# Fitting an antibody to RBM26

How can an antibody grip a surface where charged, polar and hydrophobic side chains sit close together? This site on human RNA-binding protein 26 (RBM26) mixes all three, mostly on loops. Covering hydrophobic groups is generally favorable, but any polar group buried with them needs a partner to replace the water it loses.

Target sequence: TKLELRKVPPELNNISKLNEHFSRFGTLVNLQVAYNGDPEGALIQFATYEEAKKAISSTEAVLNNRFIKVYWHRE

Starting antibody Fv: VH: QVQLQESGAGLVKPSETLSLTCGVAGGSFSNYYWSWIRQPPGKGLEWIGEIYHSGSTNYNPSLKSRVTISVDTSKSQFSLKLSSVTAADTAVYYCARAPDYSYTDTAWFDYWGQGTLVTVSS VL: DIQMTQSPSILSASVGDRVTITCRASQSITSWLAWYQQKPGKAPTLVIYDASSLESGVPSRFSGTESGTEFTLTISSLQPDDFATYYCQQYDRYPLTFGQGTKLEIK

Backbone model:
């Protein structure tokens, strides 16, 4: 249910911007900016797997930036 | 076989707006990023900006205040407007295509127009 | 912005020579680098993408390598058709940026 973002420009890596983009796919239960000490990283957690799957499968560029990468989070 | 061709006025007066159109033939307009790139005579290449078929744009911050890129998907065309030009804007202007492969990083330019010289002269 | 610095600016060589051209990125761009060839009066044409992958139709004497933030274009045996200006370009992040170019001239 967790997605990891990389290469988020620091000026866009904030809770307001990320919530604006990702809340369209479902209910966010956790959102962490600068994840794991990476100022360009973020963690997005949805309430359900299906919502997370919808988000990662989207062809829409995250925050209008095609270089932002979305991965399944690995514990 | 994709072909890109630039068109527009080759001479622009200082302080006016440079305006170019790129026509795209022989391929899909969708699922590609369409860029403008310029090269001053005897100098290197500068990326100006890009547009997706949806109308979404990304501009070089160095030019962002003066640049507008637009698209007309019904004509398979995209355009450049650069306002308030000076002699420093004299360059060959190219249009170019980059693929949009969501699972790979593919922002290299696979097709280019032939280029058109725009001279800014008083 | 990621600066791409090419060296040398001008390279003089003879047909048959092995030549190398380098491009250094100001920060990590992983393998997201392309090389272009440009002849006078013509648009650039793609030679190498993803640092080391040869574009279709490009002769096998061209090759690309990377080490950290340094990228190298090598022509193993220079042919008359290879005299041109070469540019690198990064596509790791916005804005897309090019190196300043290396002019390869006949000696």
């Amino acid at each position: 249910t967790k997605l990891e973002l990389r290469k988020v420009p620091p000026e866009l890596n904030n809770i307001s911007k990320l919530n604006e983009h990702f809340s369209r796919f479902g209910t966010l239960v956790n959102l962490q900016v600068a994840y794991n000490g990476d100022p360009e990283g973020a963690l997005i957690q949805f309430a359900t797997y299906e919502e997370a799957k919808k988000a990662i499968s989207s062809t829409e560029a995250v925050l209008n930036n095609r270089f932002i990468k979305v991965y399944w989070h690995r514990e | 076989q994709v072909q890109l061709q630039e068109s527009g006025a080759g001479l622009v007066k200082p302080s006016e707006t440079l305006s170019l159109t790129c026509g795209v033939a022989g391929g899909s307009f969708s699922n590609y990023y369409w860029s403008w790139i310029r090269q001053p005579p005897g100098k290197g290449l500068e990326w100006i900006g890009e547009i997706y078929h949806s109308g979404s744009t990304n501009y070089n911050p160095s030019l962002k205040s003066r640049v507008t890129i637009s698209v007309d998907t019904s004509k398979s065309q995209f355009s450049l407007k650069l306002s308030s030009v000076t002699a420093a804007d004299t360059a060959v202007y190219y249009c170019a295509r980059a693929p949009d492969y969501s699972y790979t990083d593919t922002a290299w330019f696979d097709y280019w127009g032939q280029g058109t010289l725009v001279t800014v002269s008083s | 912005d990621i600066q791409m610095t090419q060296s040398p600016s001008i390279l003089s060589a003879s047909v048959g020579d092995r030549v190398t051209i380098t491009c250094r990125a100001s920060q990590s761009i992983t393998s997201w680098l392309a090389w272009y060839q440009q002849k006078p009066g013509k648009a650039p044409t793609l030679v190498i993408y993803d640092a080391s992958s040869l574009e279709s139709g490009v002769p096998s004497r061209f090759s690309g390598t990377e080490s950290g933030t340094e990228f190298t274009l090598t022509i193993s045996s220079l042919q008359p058709d290879d005299f041109a200006t070469y540019y690198c370009q990064q596509y790791d992040r916005y804005p897309l940026t090019f190196g300043q170019g290396t002019k390869l001239e006949i000696k």

All structures and outcomes here are computed, with no experimental measurement behind them. Each variant is compared with the parent sequence, meaning the best design so far. Numbering is sequential along each chain. Antibody residues are marked heavy-chain or light-chain, and their binding loops are called CDRs.

## Variant 1

Problem: What follows from heavy-chain Tyr33→Trp in CDR-H1?

Solution: Predicted affinity falls. The tyrosine rests against target Arg66, whereas the tryptophan variant cannot be placed reliably. The larger ring may fit poorly, but there is no dependable structure to confirm this.

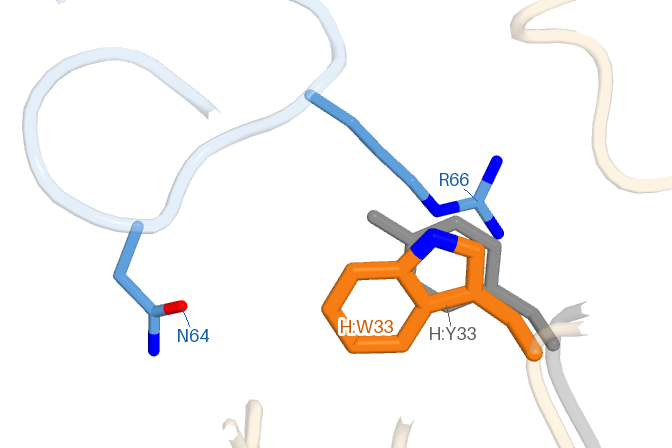
Heavy-chain Tyr33→Trp near target Asn64 and Arg66, with the old side chain gray, the new one orange and target residues blue. Each close-up shows one of several predicted models, with close polar atoms joined by dashes; the description keeps to bonds found in a majority of the models.

## Variant 2

Problem: How does light-chain Tyr94→Asn in CDR-L3 fare?

Solution: It ranks far worse. The tyrosine lies against target Asn65 and Phe67, and with asparagine the modelled complex becomes uncertain. A short amide probably cannot replace the ring's broad packing surface.

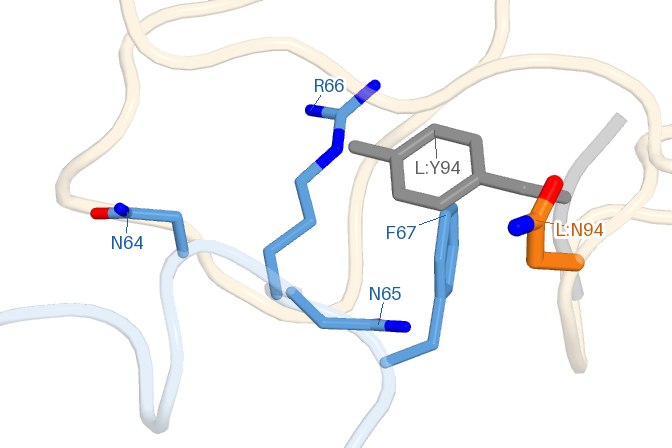
Light-chain Tyr94→Asn with target Asn64, Asn65, Arg66 and Phe67.

## Variant 3

Problem: What is the effect of heavy-chain Ala107→Asp in CDR-H3?

Solution: The variant ranks worse. Alanine contacts target Phe67. Aspartate keeps that contact and adds packing and a salt bridge with target Arg66, while heavy-chain Ser102 and Tyr103 gain hydrogen bonds to the target backbone. These gains do not explain the result. Fitting a larger, charged group here may cost more than it returns.

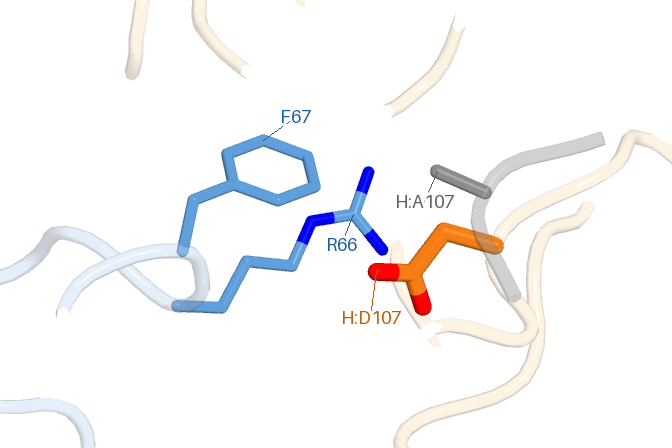
Heavy-chain Ala107→Asp with target Arg66 and Phe67.

## Variant 4

Problem: What does heavy-chain Ala107→Gly do at the same position?

Solution: Predicted affinity rises, and glycine enters the parent sequence. Where alanine leans on target Phe67, glycine only grazes Arg66 and Phe67. The antibody shifts, and heavy-chain Tyr103 now meets target Ile56 and Ser58 and hydrogen-bonds to the Glu60 backbone. Heavy-chain Asp105 loses its salt bridge to target Lys69, and light-chain Asp92 its backbone hydrogen bond to target Lys7. Glycine's small size or flexibility may let the loop settle more favorably.

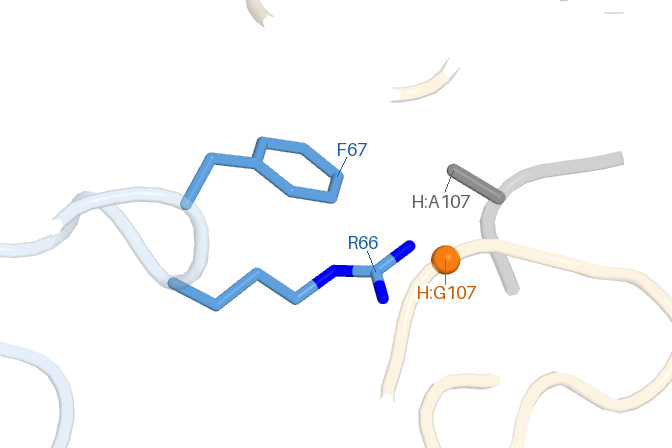
Heavy-chain Ala107→Gly with target Arg66 and Phe67.

## Variant 5

Problem: How does heavy-chain Asn58→Leu in CDR-H2 compare?

Solution: It ranks worse. In the parent sequence, this asparagine only brushes target Asn64. Leucine reaches target Asn65 and Phe67, and the antibody moves. The salt bridge from heavy-chain Asp105 to target Lys69 returns, but heavy-chain Tyr103 loses its newly gained contacts, which may matter more.

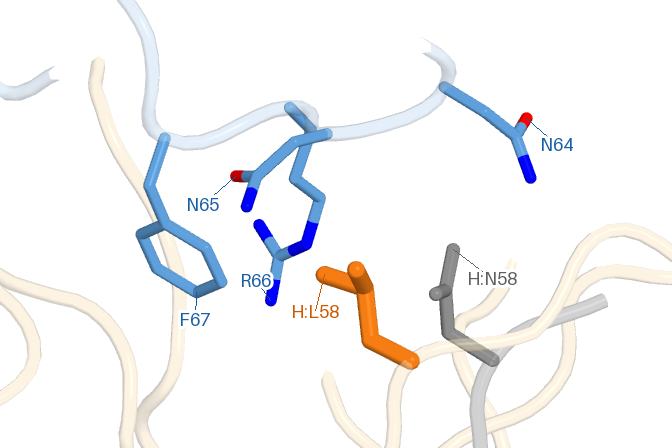
Heavy-chain Asn58→Leu with target Asn64, Asn65, Arg66 and Phe67.

## Variant 6

Problem: What happens with heavy-chain Ala98→Gly in CDR-H3?

Solution: Predicted affinity falls. Alanine makes marginal contact with target Arg66, and glycine has no consistent partner. In the shifted complex, heavy-chain Pro99 meets target Arg66 and heavy-chain Tyr101 meets target Thr59 and Ala61, but heavy-chain Tyr103 again lets go of target Ile56, Ser58 and Glu60. A side chain at this position may help steady the loop.

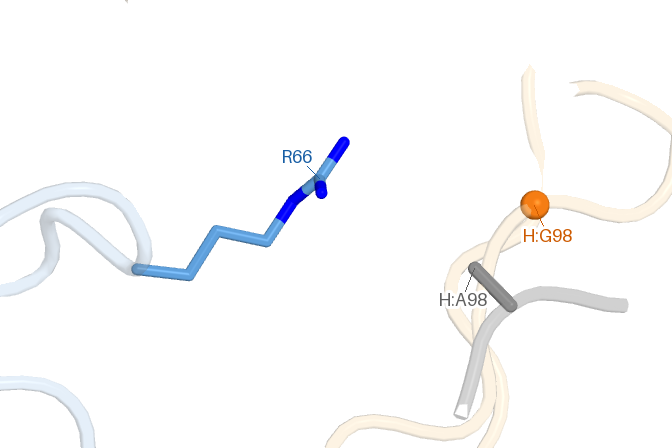
Heavy-chain Ala98→Gly with target Arg66.

## Variant 7

Problem: What happens with heavy-chain Ala98→Ser?

Solution: This variant ranks better and becomes the parent sequence. Serine turns alanine's glancing contact with target Arg66 into a hydrogen bond. Its hydroxyl plausibly gives the arginine a polar partner while adding little bulk.

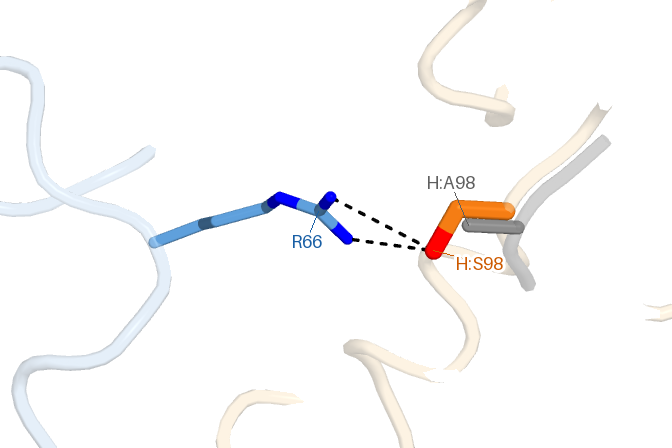
Heavy-chain Ala98→Ser with target Arg66.

## Variant 8

Problem: How does heavy-chain Asp100→Leu / light-chain Trp32→Asp, in CDR-H3 and CDR-L1, fare?

Solution: The pair ranks worse. Leucine settles against target Thr59, which the original aspartate hardly reaches. On the light chain, tryptophan's packing against target Lys69 gives way to salt bridges with Lys7 and Lys69. Hydrogen bonds from the heavy-chain Tyr103 backbone to target Lys69 and from light-chain Thr30 to target Lys7 disappear. The new charge pairs may not repay the lost ring, although neither replacement is tested alone against this parent sequence.

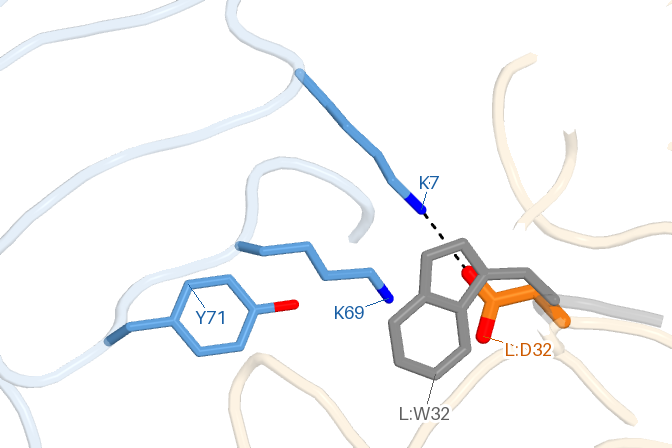
Light-chain Trp32→Asp with target Lys7, Lys69 and Tyr71.

## Variant 9

Problem: What results from heavy-chain Asn58→Thr / light-chain Leu96→Tyr, in CDR-H2 and CDR-L3?

Solution: Predicted affinity falls sharply. The asparagine hydrogen-bonds to the target Asn64 backbone in this parent sequence, whereas threonine scarcely reaches that residue. Tyrosine keeps leucine's contact with target Phe67 and adds a hydrogen bond to Arg66. The antibody shifts, however, separating heavy-chain Ser98 from target Arg66 and heavy-chain Tyr103 from target Ile56 and Ser58. Crowding by the new ring is one possible cause, but either replacement could be responsible.

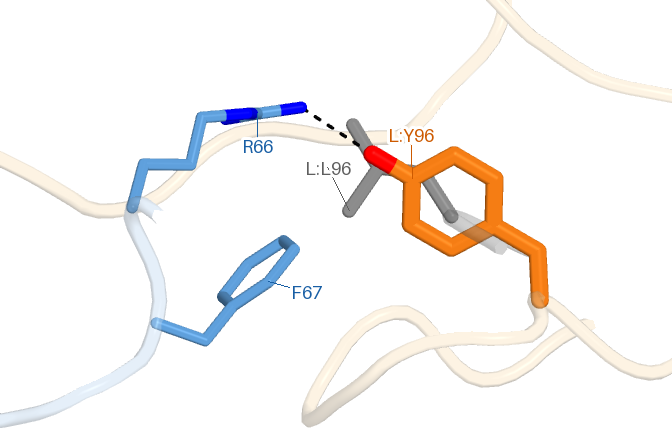
Light-chain Leu96→Tyr with target Arg66 and Phe67.

## Variant 10

Problem: Where does heavy-chain Asp100→Asn / light-chain Tyr91→Met, in CDR-H3 and CDR-L3, rank?

Solution: It ranks worse. Asparagine converts a faint contact with target Thr59 into a hydrogen bond to its backbone. Methionine only skims target Phe67, where tyrosine packs, and heavy-chain Tyr103 loses target Ile56. Reduced packing may outweigh the polar gain, though the effects of the replacements cannot be separated.

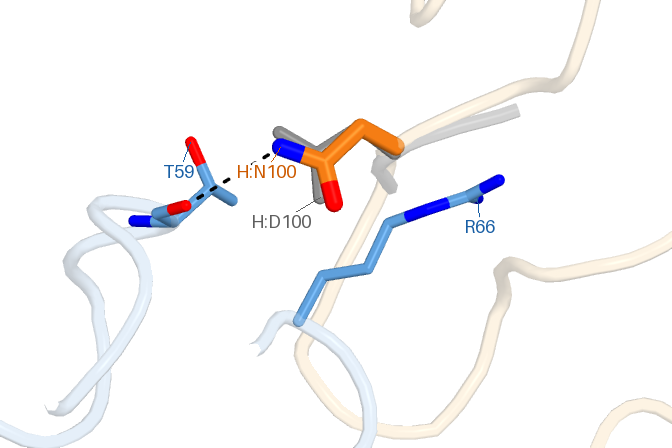
Heavy-chain Asp100→Asn with target Thr59 and Arg66.

## Variant 11

Problem: What results from heavy-chain Asp100→Phe / light-chain Thr30→Asp, in CDR-H3 and CDR-L1?

Solution: Predicted affinity rises, and both replacements join the parent sequence. Phenylalanine spreads across target Thr59, Glu60, Ala61 and Arg66, where aspartate merely grazes Thr59. The light-chain replacement exchanges a hydrogen bond to target Lys7 for a salt bridge. Heavy-chain Asn31 and Tyr52 also gain hydrogen bonds to target Thr59. Broader packing and charge pairing may both help, but their shares are unknown.

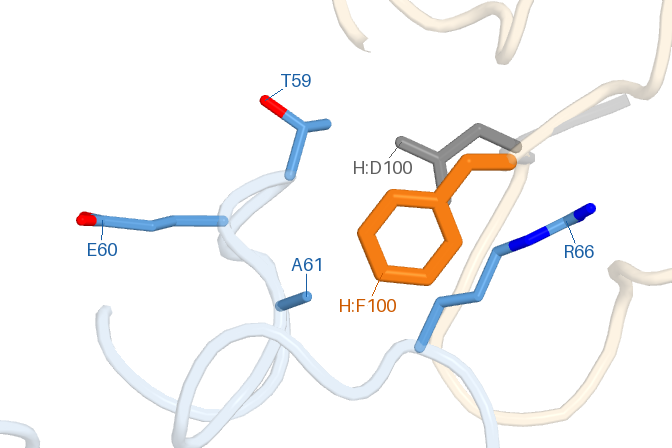
Heavy-chain Asp100→Phe with target Thr59, Glu60, Ala61 and Arg66.

## Variant 12

Problem: What is the effect of heavy-chain Thr106→Glu in CDR-H3?

Solution: The variant ranks far worse. Threonine hydrogen-bonds to target Arg66 and nestles against both Arg66 and Phe67. Glutamate retains Phe67 and forms a salt bridge with target Lys69, but leaves Arg66. Heavy-chain Ser98 also loses its bond to that arginine, and light-chain Asp30 its salt bridge to target Lys7. The longer, charged side chain appears to disrupt a polar network that threonine fits.

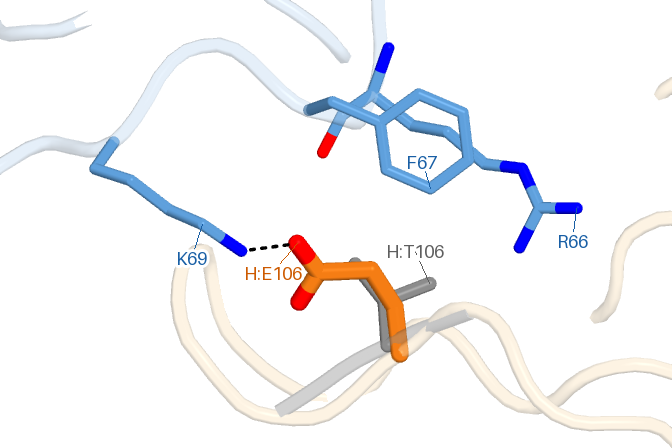
Heavy-chain Thr106→Glu with target Arg66, Phe67 and Lys69.

## Variant 13

Problem: How does heavy-chain Phe100→Leu in CDR-H3 compare?

Solution: Predicted affinity falls. Leucine keeps target Thr59 but misses Glu60, Ala61 and Arg66. Heavy-chain Asn31, Tyr52 and Tyr103 also lose contacts with this target loop. This single replacement suggests that hydrophobicity alone is insufficient and that the ring's size and flat face matter.

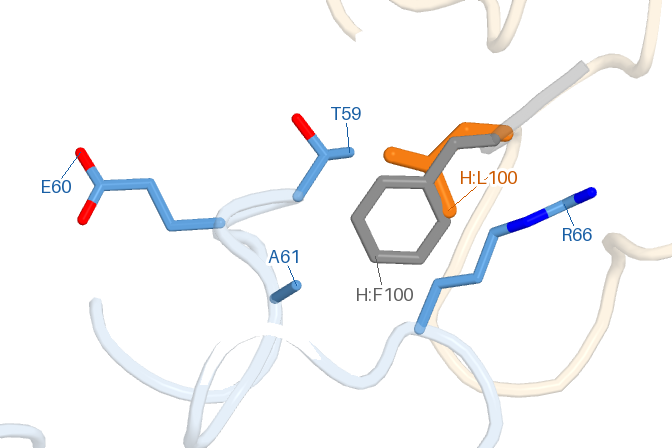
Heavy-chain Phe100→Leu with target Thr59, Glu60, Ala61 and Arg66.

## Variant 14

Problem: What follows from heavy-chain Tyr103→Phe in CDR-H3?

Solution: Predicted affinity is about unchanged, and the parent sequence keeps tyrosine. Phenylalanine preserves the packing against target Ile56, Val62 and Val70 and the backbone hydrogen bond to Lys69. Contacts with target Glu60 and Ala61 disappear, including the hydrogen bond to the Glu60 backbone, as does the bond from heavy-chain Asn31 to target Thr59. The ring therefore seems more important than its hydroxyl.

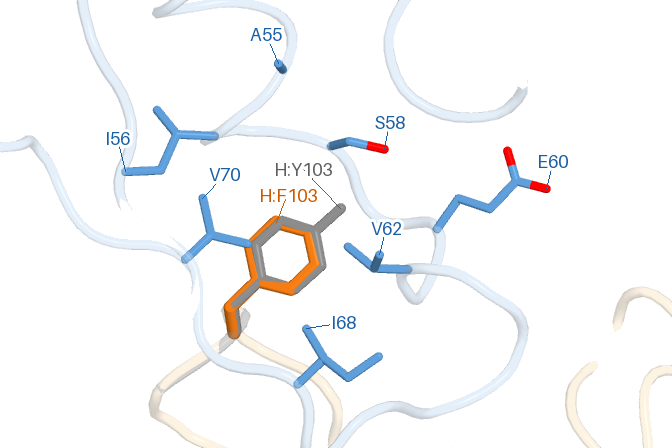
Heavy-chain Tyr103→Phe with target residues including Ile56, Glu60, Val62 and Val70.

## What the predictions favor

The best design is variant 11: VH: QVQLQESGAGLVKPSETLSLTCGVAGGSFSNYYWSWIRQPPGKGLEWIGEIYHSGSTNYNPSLKSRVTISVDTSKSQFSLKLSSVTAADTAVYYCARSPFYSYTDTGWFDYWGQGTLVTVSS VL: DIQMTQSPSILSASVGDRVTITCRASQSIDSWLAWYQQKPGKAPTLVIYDASSLESGVPSRFSGTESGTEFTLTISSLQPDDFATYYCQQYDRYPLTFGQGTKLEIK

It carries heavy-chain Ala98→Ser / Asp100→Phe / Ala107→Gly and light-chain Thr30→Asp. It ranks far better than the start, and its interface is predicted with confidence.

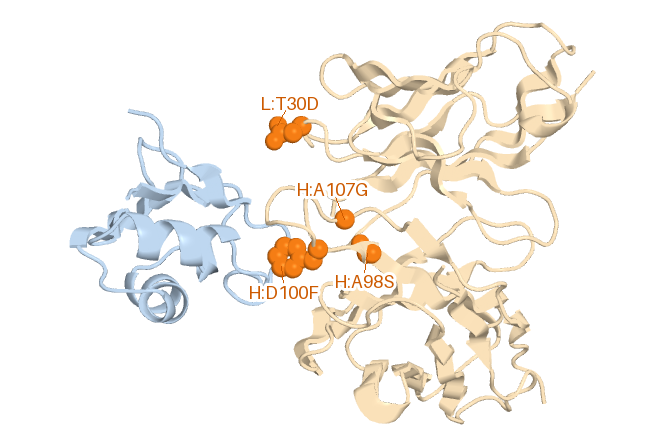
The whole final complex, with the target pale blue, the antibody pale orange and side chains that differ from the start as orange spheres.

The predictions favor a close fit around target Arg66 and Phe67. The arginine takes a salt bridge from heavy-chain Glu50, packing from heavy-chain Tyr33 and hydrogen bonds from the small, polar heavy-chain Ser98 and Thr106. The phenylalanine is covered by light-chain Tyr91, Tyr94 and Leu96. Beside both, heavy-chain position 107 does best with glycine among the residues tried.

Around this center, they favor aromatic rings at heavy-chain position 100, across target Thr59 to Ala61, and heavy-chain position 103, against target Ile56, Val62 and Val70. The best design also pairs target Lys7 with light-chain Asp30 and Asp92, and keeps light-chain Trp32 against target Lys69.

They disfavor the acidic replacements tried at heavy-chain positions 106 and 107, and on the same chain tryptophan at 33, leucine at 58 and glycine at 98. Variants that exchange a contacting ring for a nonaromatic side chain also rank worse. A new salt bridge or hydrogen bond is no guarantee of higher predicted affinity, so each should be weighed against the contacts it displaces.